A phenylalanine was the only aromatic residue at the site considered here on a bacterial acylphosphatase, a surface built mostly of strands, with a stretch of helix alongside. Its designed partner was a 90-residue minibinder.

Target sequence: MKHFNITITGKVQGVFFRKYTLEQAIQLGVKGFVRNEPNGNVYCEVEGEGLELQQFIEWCQKGSPMSDVAKVEIVEGVFRGFTHFTIQR

Starting binder: EDIILDLSSETVRAILRAKNEPPPGIKLLFFKDLKGNYYLLVFDKNGNAKLFAKSSPYFIFLGDVVIDQEKVKTKKGISLRLRLPRRKRQ

Predicted starting complex, target first:
């Protein structure tokens, strides 16, 4: 079980990014949250096993259908024990 | 042996920030060059960097790299030089 802090940059707000992120997280069984940032980025914290996290990160590089992901920054963080995946404000 | 990447100024800035401000743990930076090729830089807590290039469906390790900070604008972006440290006799 690992924890990653993920910052996604590009045309990523107003394109249903968080909705698709939630759907992917449920499908993969990873826990955490996703939110829009005031600066236009999408921010996510995610916890799971190595393979599921790799697949989630690959999805983040593609993004939602109407998005344009320019950059994905990922930093390992301290495990928090999320029990669900949620959209935060 | 040097690896030259032609990148947007925004991408170069992000790479140099990661080099100069190392995270307390592992940092991964996925990015595209100006030709649309995908790369991964992995930074450790000491600022050491590993470079991978995407060769679908895998990322292929290209080497441990040293990132030159004083890199040069081009017509559309910035050429960033990534140097492999010498691994010769001790």
């Amino acid at each position: 079980m690992k924890h990653f802090n993920i910052t996604i940059t590009g045309k990523v707000q107003g394109v249903f990014f968080r909705k698709y992120t939630l759907e992917q997280a449920i499908q993969l069984g990873v826990k955490g949250f996703v939110r829009n940032e005031p600066n236009g980025n999408v921010y996510c914290e995610v916890e799971g096993e190595g393979l599921e996290l790799q697949q989630f990160i690959e999805w983040c590089q593609k993004g939602s259908p109407m998005s344009d992901v320019a950059k994905v920054e990922i930093v390992e963080g301290v495990f928090r024990g999320f029990t669900h995946f949620t959209i935060q404000r | 042996e040097d690896i030259i990447l032609d990148l947007s100024s925004e991408t170069v800035r992000a790479i140099l920030r990661a080099k100069n401000e190392p995270p307390p743990g592992i940092k991964l930076l996925f990015f595209k060059d100006l030709k649309g090729n995908y790369y991964l830089l992995v930074f450790d807590k000491n600022g050491n960097a590993k470079l991978f290039a995407k060769s679908s469906p895998y990322f292929i390790f290209l080497g441990d790299v040293v990132i030159d900070q004083e890199k040069v604008k081009t017509k559309k972006g910035i050429s960033l030089r990534l140097r492999l440290p010498r691994r010769k006799r001790q």

All structures and outcomes below were computed, and none was measured in an experiment.

Variant 1 combined E10->W/L28->S, in the binder's first helix and second strand, and came out a loser for predicted binding. Neither it nor the starting binder could be placed reliably on the target, so no contacts explained the result. The starting binder remained the working design.

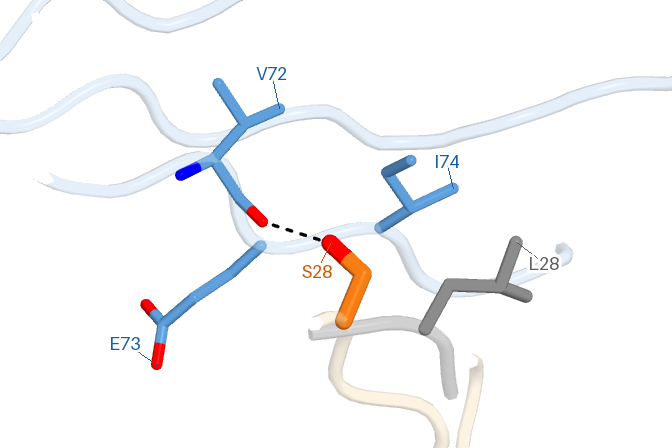
The binder edit L28->S, with the old side chain in gray, the new one in orange, and target V72, E73 and I74 in blue. Only one of the repeated predictions is pictured each time, with dashes for its possible hydrogen bonds; some don't hold up in repeat predictions, and the text doesn't count them.

Relative to the working design, variant 2, K27->N/F30->W, weakened the modelled association. Both edits lay in the second strand, but the binding geometry was again uncertain and neither could be blamed separately. Both were dropped.

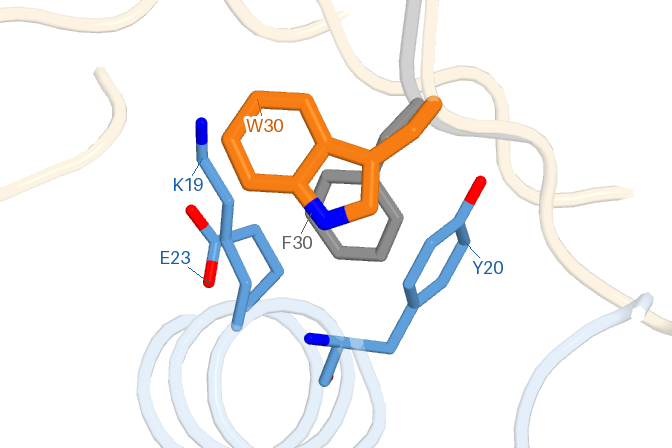
F30->W with target K19, Y20 and E23, the old binder laid onto the new pose.

In variant 3, the outcome of the loop edit P23->S was an improvement in predicted engagement. The binder now took up a defined position, with S23 just grazing target V75. So light a contact hardly explained the gain; removing the rigid proline ring may have let the loop adopt a more suitable shape. S23 entered the working design.

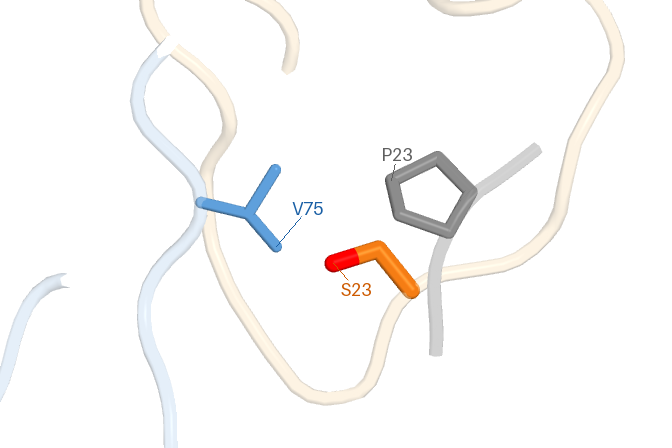
P23->S with target V75.

Incorporating F30->Q, in variant 4, was predicted to reduce affinity sharply. Binder F30 had paired its backbone with target V72 while its ring lay against target I57, Q61, V72 and I74, bridging helix and strand. With glutamine, no reliable pose remained. A flexible polar amide probably could not replace the ring on this largely hydrophobic patch, and F30 was kept.

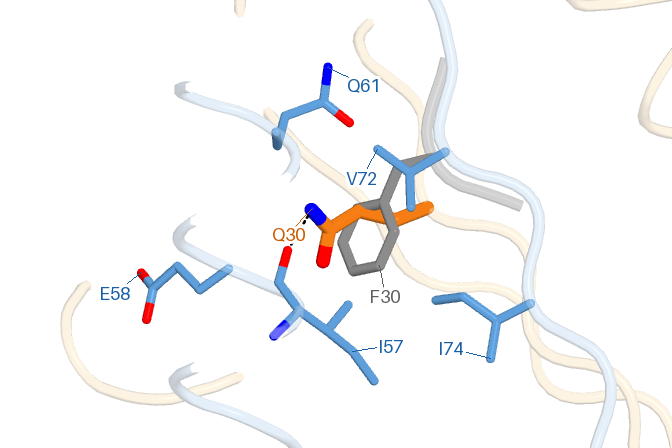
F30->Q with target I57, E58, Q61, V72 and I74.

Variant 5, A18->L in the first helix, was a winner for predicted binding by a wide margin. Alanine had made no lasting contact, whereas the longer leucine reached target E73, whose methylene groups offer nonpolar surface. Elsewhere, binder S23 gained a hydrogen bond to the backbone of target E76, binder P24 settled against target E76 and G77, and binder R17 no longer sat close to the like charge of target K71. Filling one gap seemed to seat both helix and loop better. L18 was carried forward.

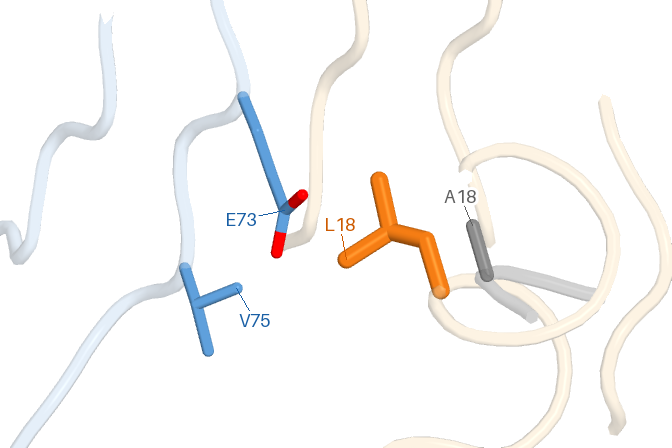
A18->L with target E73 and V75.

Compared with this working design, variant 6, R17->Y, weakened the computed association. The helix arginine had formed a salt bridge with target E73, which the uncharged tyrosine only brushed, and binder P24 lost its packing against target E76. The missing charge pair was the likeliest cause, and R17 stayed.

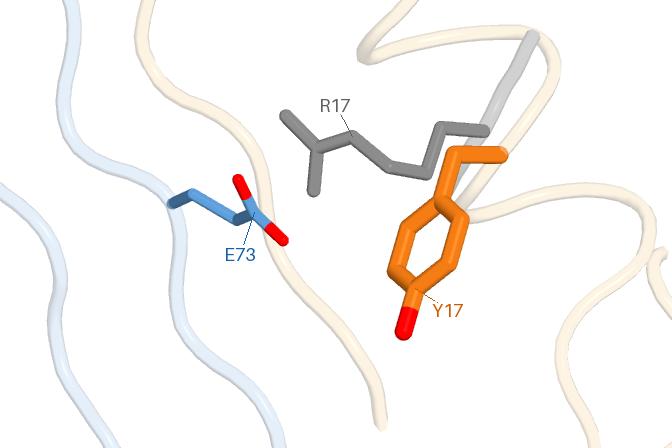
R17->Y with target E73.

For variant 7, E10->A, the outcome was essentially no change in predicted engagement. This helix glutamate had only skimmed target T9 and K71, and alanine made no consistent contact, suggesting that the side chain contributed little to the interface. The edit was not adopted.

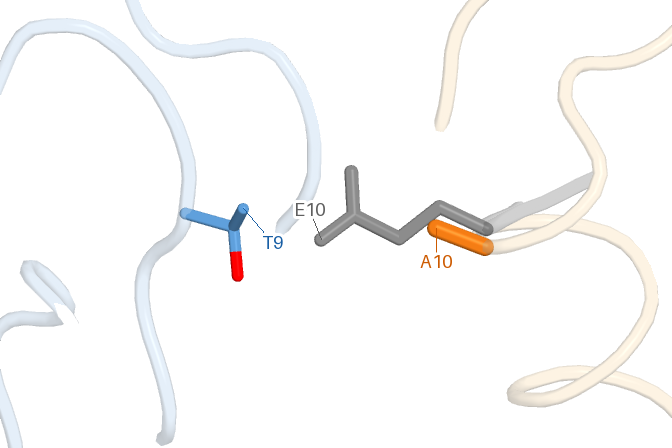
E10->A with target T9.

Incorporating the loop edits S23->W/G25->Y, in variant 8, greatly reduced the expected affinity. Binder W23 kept a hydrogen bond to the backbone of target E76 and leaned on target V75, while binder Y25 packed against E76, which glycine had scarcely reached. However, binder P24 came away from target E76 and G77, and binder I26 from target F4. The bulky rings apparently made their contacts at their neighbors' expense, although their separate effects were unresolved. Neither was kept.

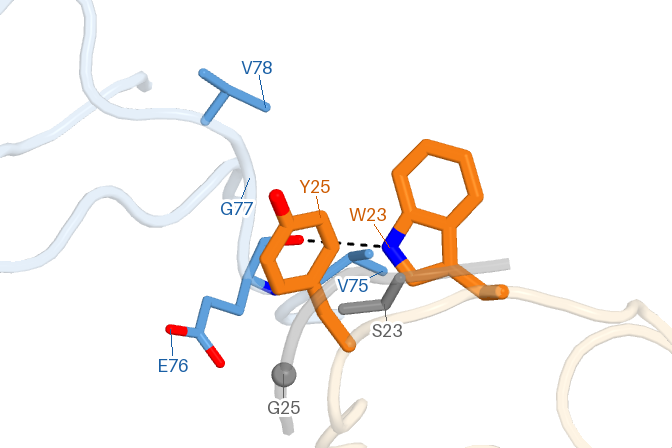
S23->W/G25->Y with target V75, E76, G77 and V78.

Variant 9, G25->R/K54->T, lost heavily in predicted binding. Binder G25 had made only glancing contact with target E76, as had K54, in the binder's fourth strand, with target Q61. Afterward the binder could not be positioned with confidence. Such slight contacts did not account for so large an effect, though the loop may have needed the backbone freedom of glycine. The pair was discarded.

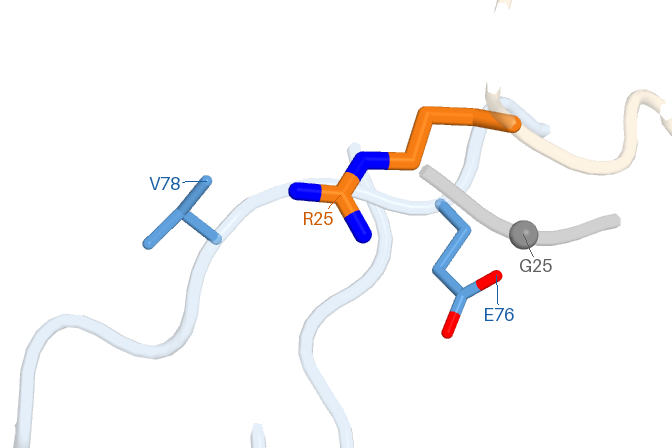
G25->R with target E76 and V78.

Relative to the working design, variant 10, K32->N, weakened the modelled association severely. This second-strand lysine had formed a salt bridge with target D68 and rested against target A70; with asparagine, the complex had no dependable geometry. The shorter, neutral side chain presumably lacked both the reach and the charge to hold this end of the strand. K32 was retained.

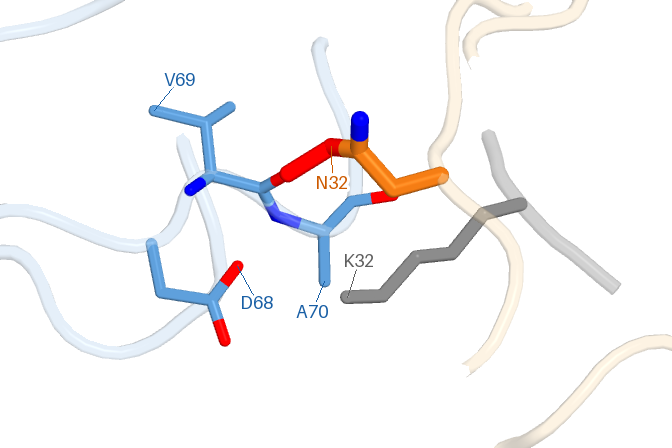
K32->N with target D68, V69 and A70.

The outcome of L28->F, in variant 11, was a loss of predicted engagement. Like leucine, phenylalanine packed against target I74 and shared a backbone hydrogen bond with it. The ring also reached target F4, but binder I26 lost its own contact there. The larger side chain seemed to displace a neighbor that fitted better, and the edit was set aside.

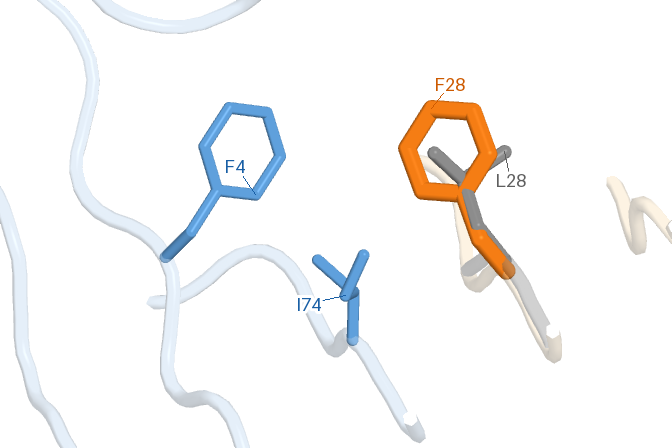
L28->F with target F4 and I74.

Introducing E21->W, in variant 12, was predicted to cut affinity steeply. The loop glutamate had lain against target V75, and with tryptophan no trustworthy pose emerged. A more hydrophobic residue might seem a natural partner for valine, but the indole may have been too large, or the charge may have mattered to the loop. E21 remained.

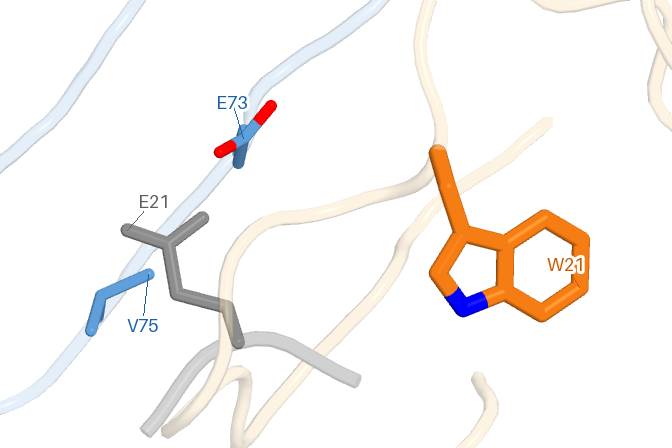
E21->W with target E73 and V75, the variant laid onto the earlier design's pose.

Variant 13, S23->A/L28->Q, was a loser for modelled binding by a large margin. Binder A23 lacked serine's hydrogen bond to the backbone of target E76 and merely grazed target V75. Binder Q28 preserved the backbone pairing with target I74 but no longer packed against it. Contacts of binder P24 with target E76 and binder F59 with target Q61 also vanished. Either the missing hydroxyl or the polar amide beside a hydrophobic residue could have contributed, and both edits were dropped.

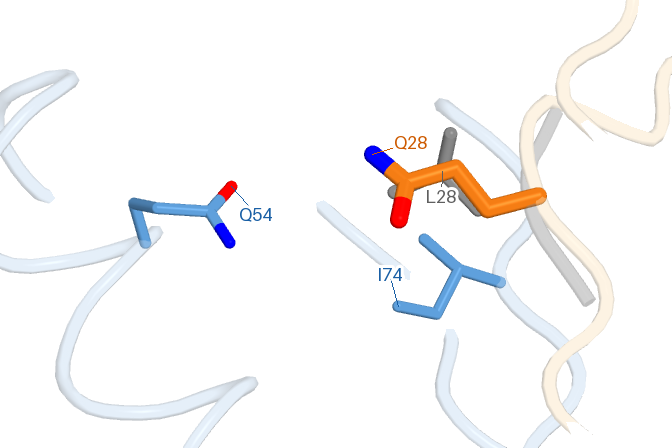
L28->Q with target Q54 and I74.

Against the working design, variant 14, L28->I/Y38->R, strengthened the predicted association. Binder I28 kept both the packing and the backbone hydrogen bond with target I74, and its beta-branched shape generally suits strands. In the binder's third strand, Y38 had hydrogen-bonded to the backbone of target V69, whereas R38 bonded to target Q61. Binder K32 stopped packing against target A70, as did binder F59 against target Q61. The gain could have come from either edit or both, and they were carried forward together.

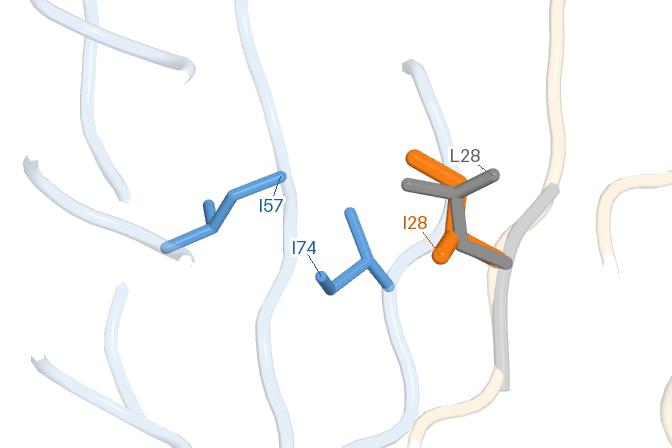
L28->I with target I57 and I74.

In variant 15, the result of P24->N/G25->R was a decline in computed engagement. Binder R25 took over the packing against target E76 and G77 that P24 had supplied, going beyond glycine's faint touch on E76, while N24 found no steady partner. Binder E21, S23 and I26 also lost their interactions with target V75, E76 and F4, respectively. The proline and glycine probably shaped a turn that positioned these neighbors, and both were retained.

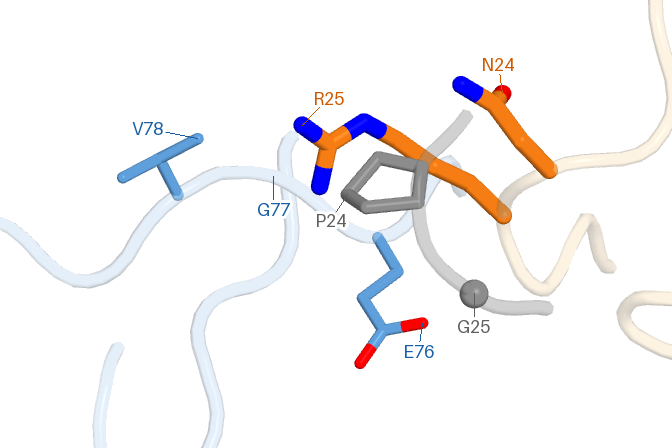
P24->N/G25->R with target E76, G77 and V78.

Incorporating T11->W, in variant 16, lowered the expected affinity. The helix threonine had hardly touched target K71, whereas tryptophan packed against target A70 and K71. Yet binder A14 lost its contact with K71, and binder R38 its hydrogen bond to target Q61, suggesting that the added bulk disturbed the existing fit. The edit was rejected.

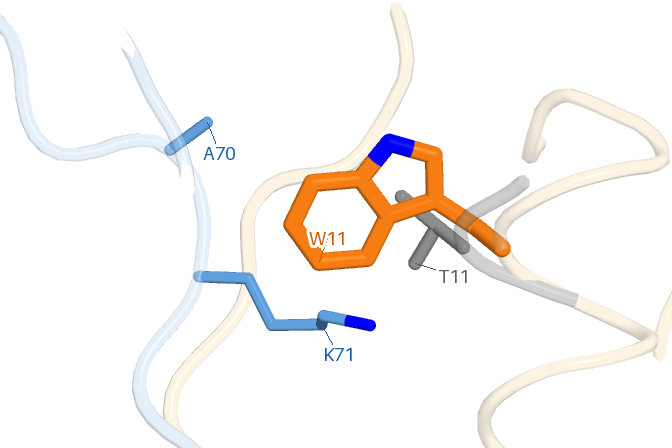
T11->W with target A70 and K71.

The best design overall was therefore variant 14, which carried A18->L/P23->S/L28->I/Y38->R. Its interface was modelled with confidence, and its predicted binding was far better than that of the starting binder.

Final binder: EDIILDLSSETVRAILRLKNEPSPGIKILFFKDLKGNRYLLVFDKNGNAKLFAKSSPYFIFLGDVVIDQEKVKTKKGISLRLRLPRRKRQ

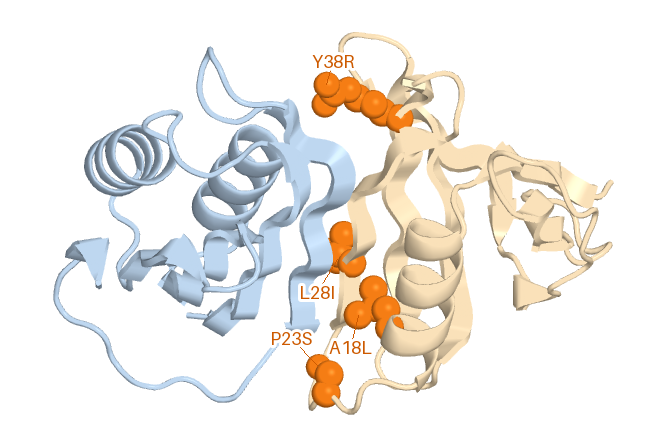
The final complex, with the target in pale blue, the binder in pale orange, and the side chains changed by A18->L/P23->S/L28->I/Y38->R as orange spheres.

Taken together, the predictions favored a binder that laid a strand alongside the target's, with binder I26, I28 and F30 making backbone hydrogen bonds to target E76, I74 and V72. They favored hydrophobic side chains along that strand: phenylalanine at binder position 30 against target I57, Q61, V72 and I74, a branched aliphatic residue at 28, and isoleucine at 26 against target F4. Around this core, the preferred design had positive residues at 17 and 32 opposite target E73 and D68, leucine at 18, and a loop with glutamate at 21 and serine, proline and glycine at 23 to 25. Arginine at binder position 38 reached target Q61, though it was tested only together with I28. The predictions argued against polar replacements in the hydrophobic core, against removing either salt bridge, and against large aromatic residues at binder positions 11, 21 and 28 or at 23 and 25 together, where extra bulk came with the loss of established contacts or of a reliable pose.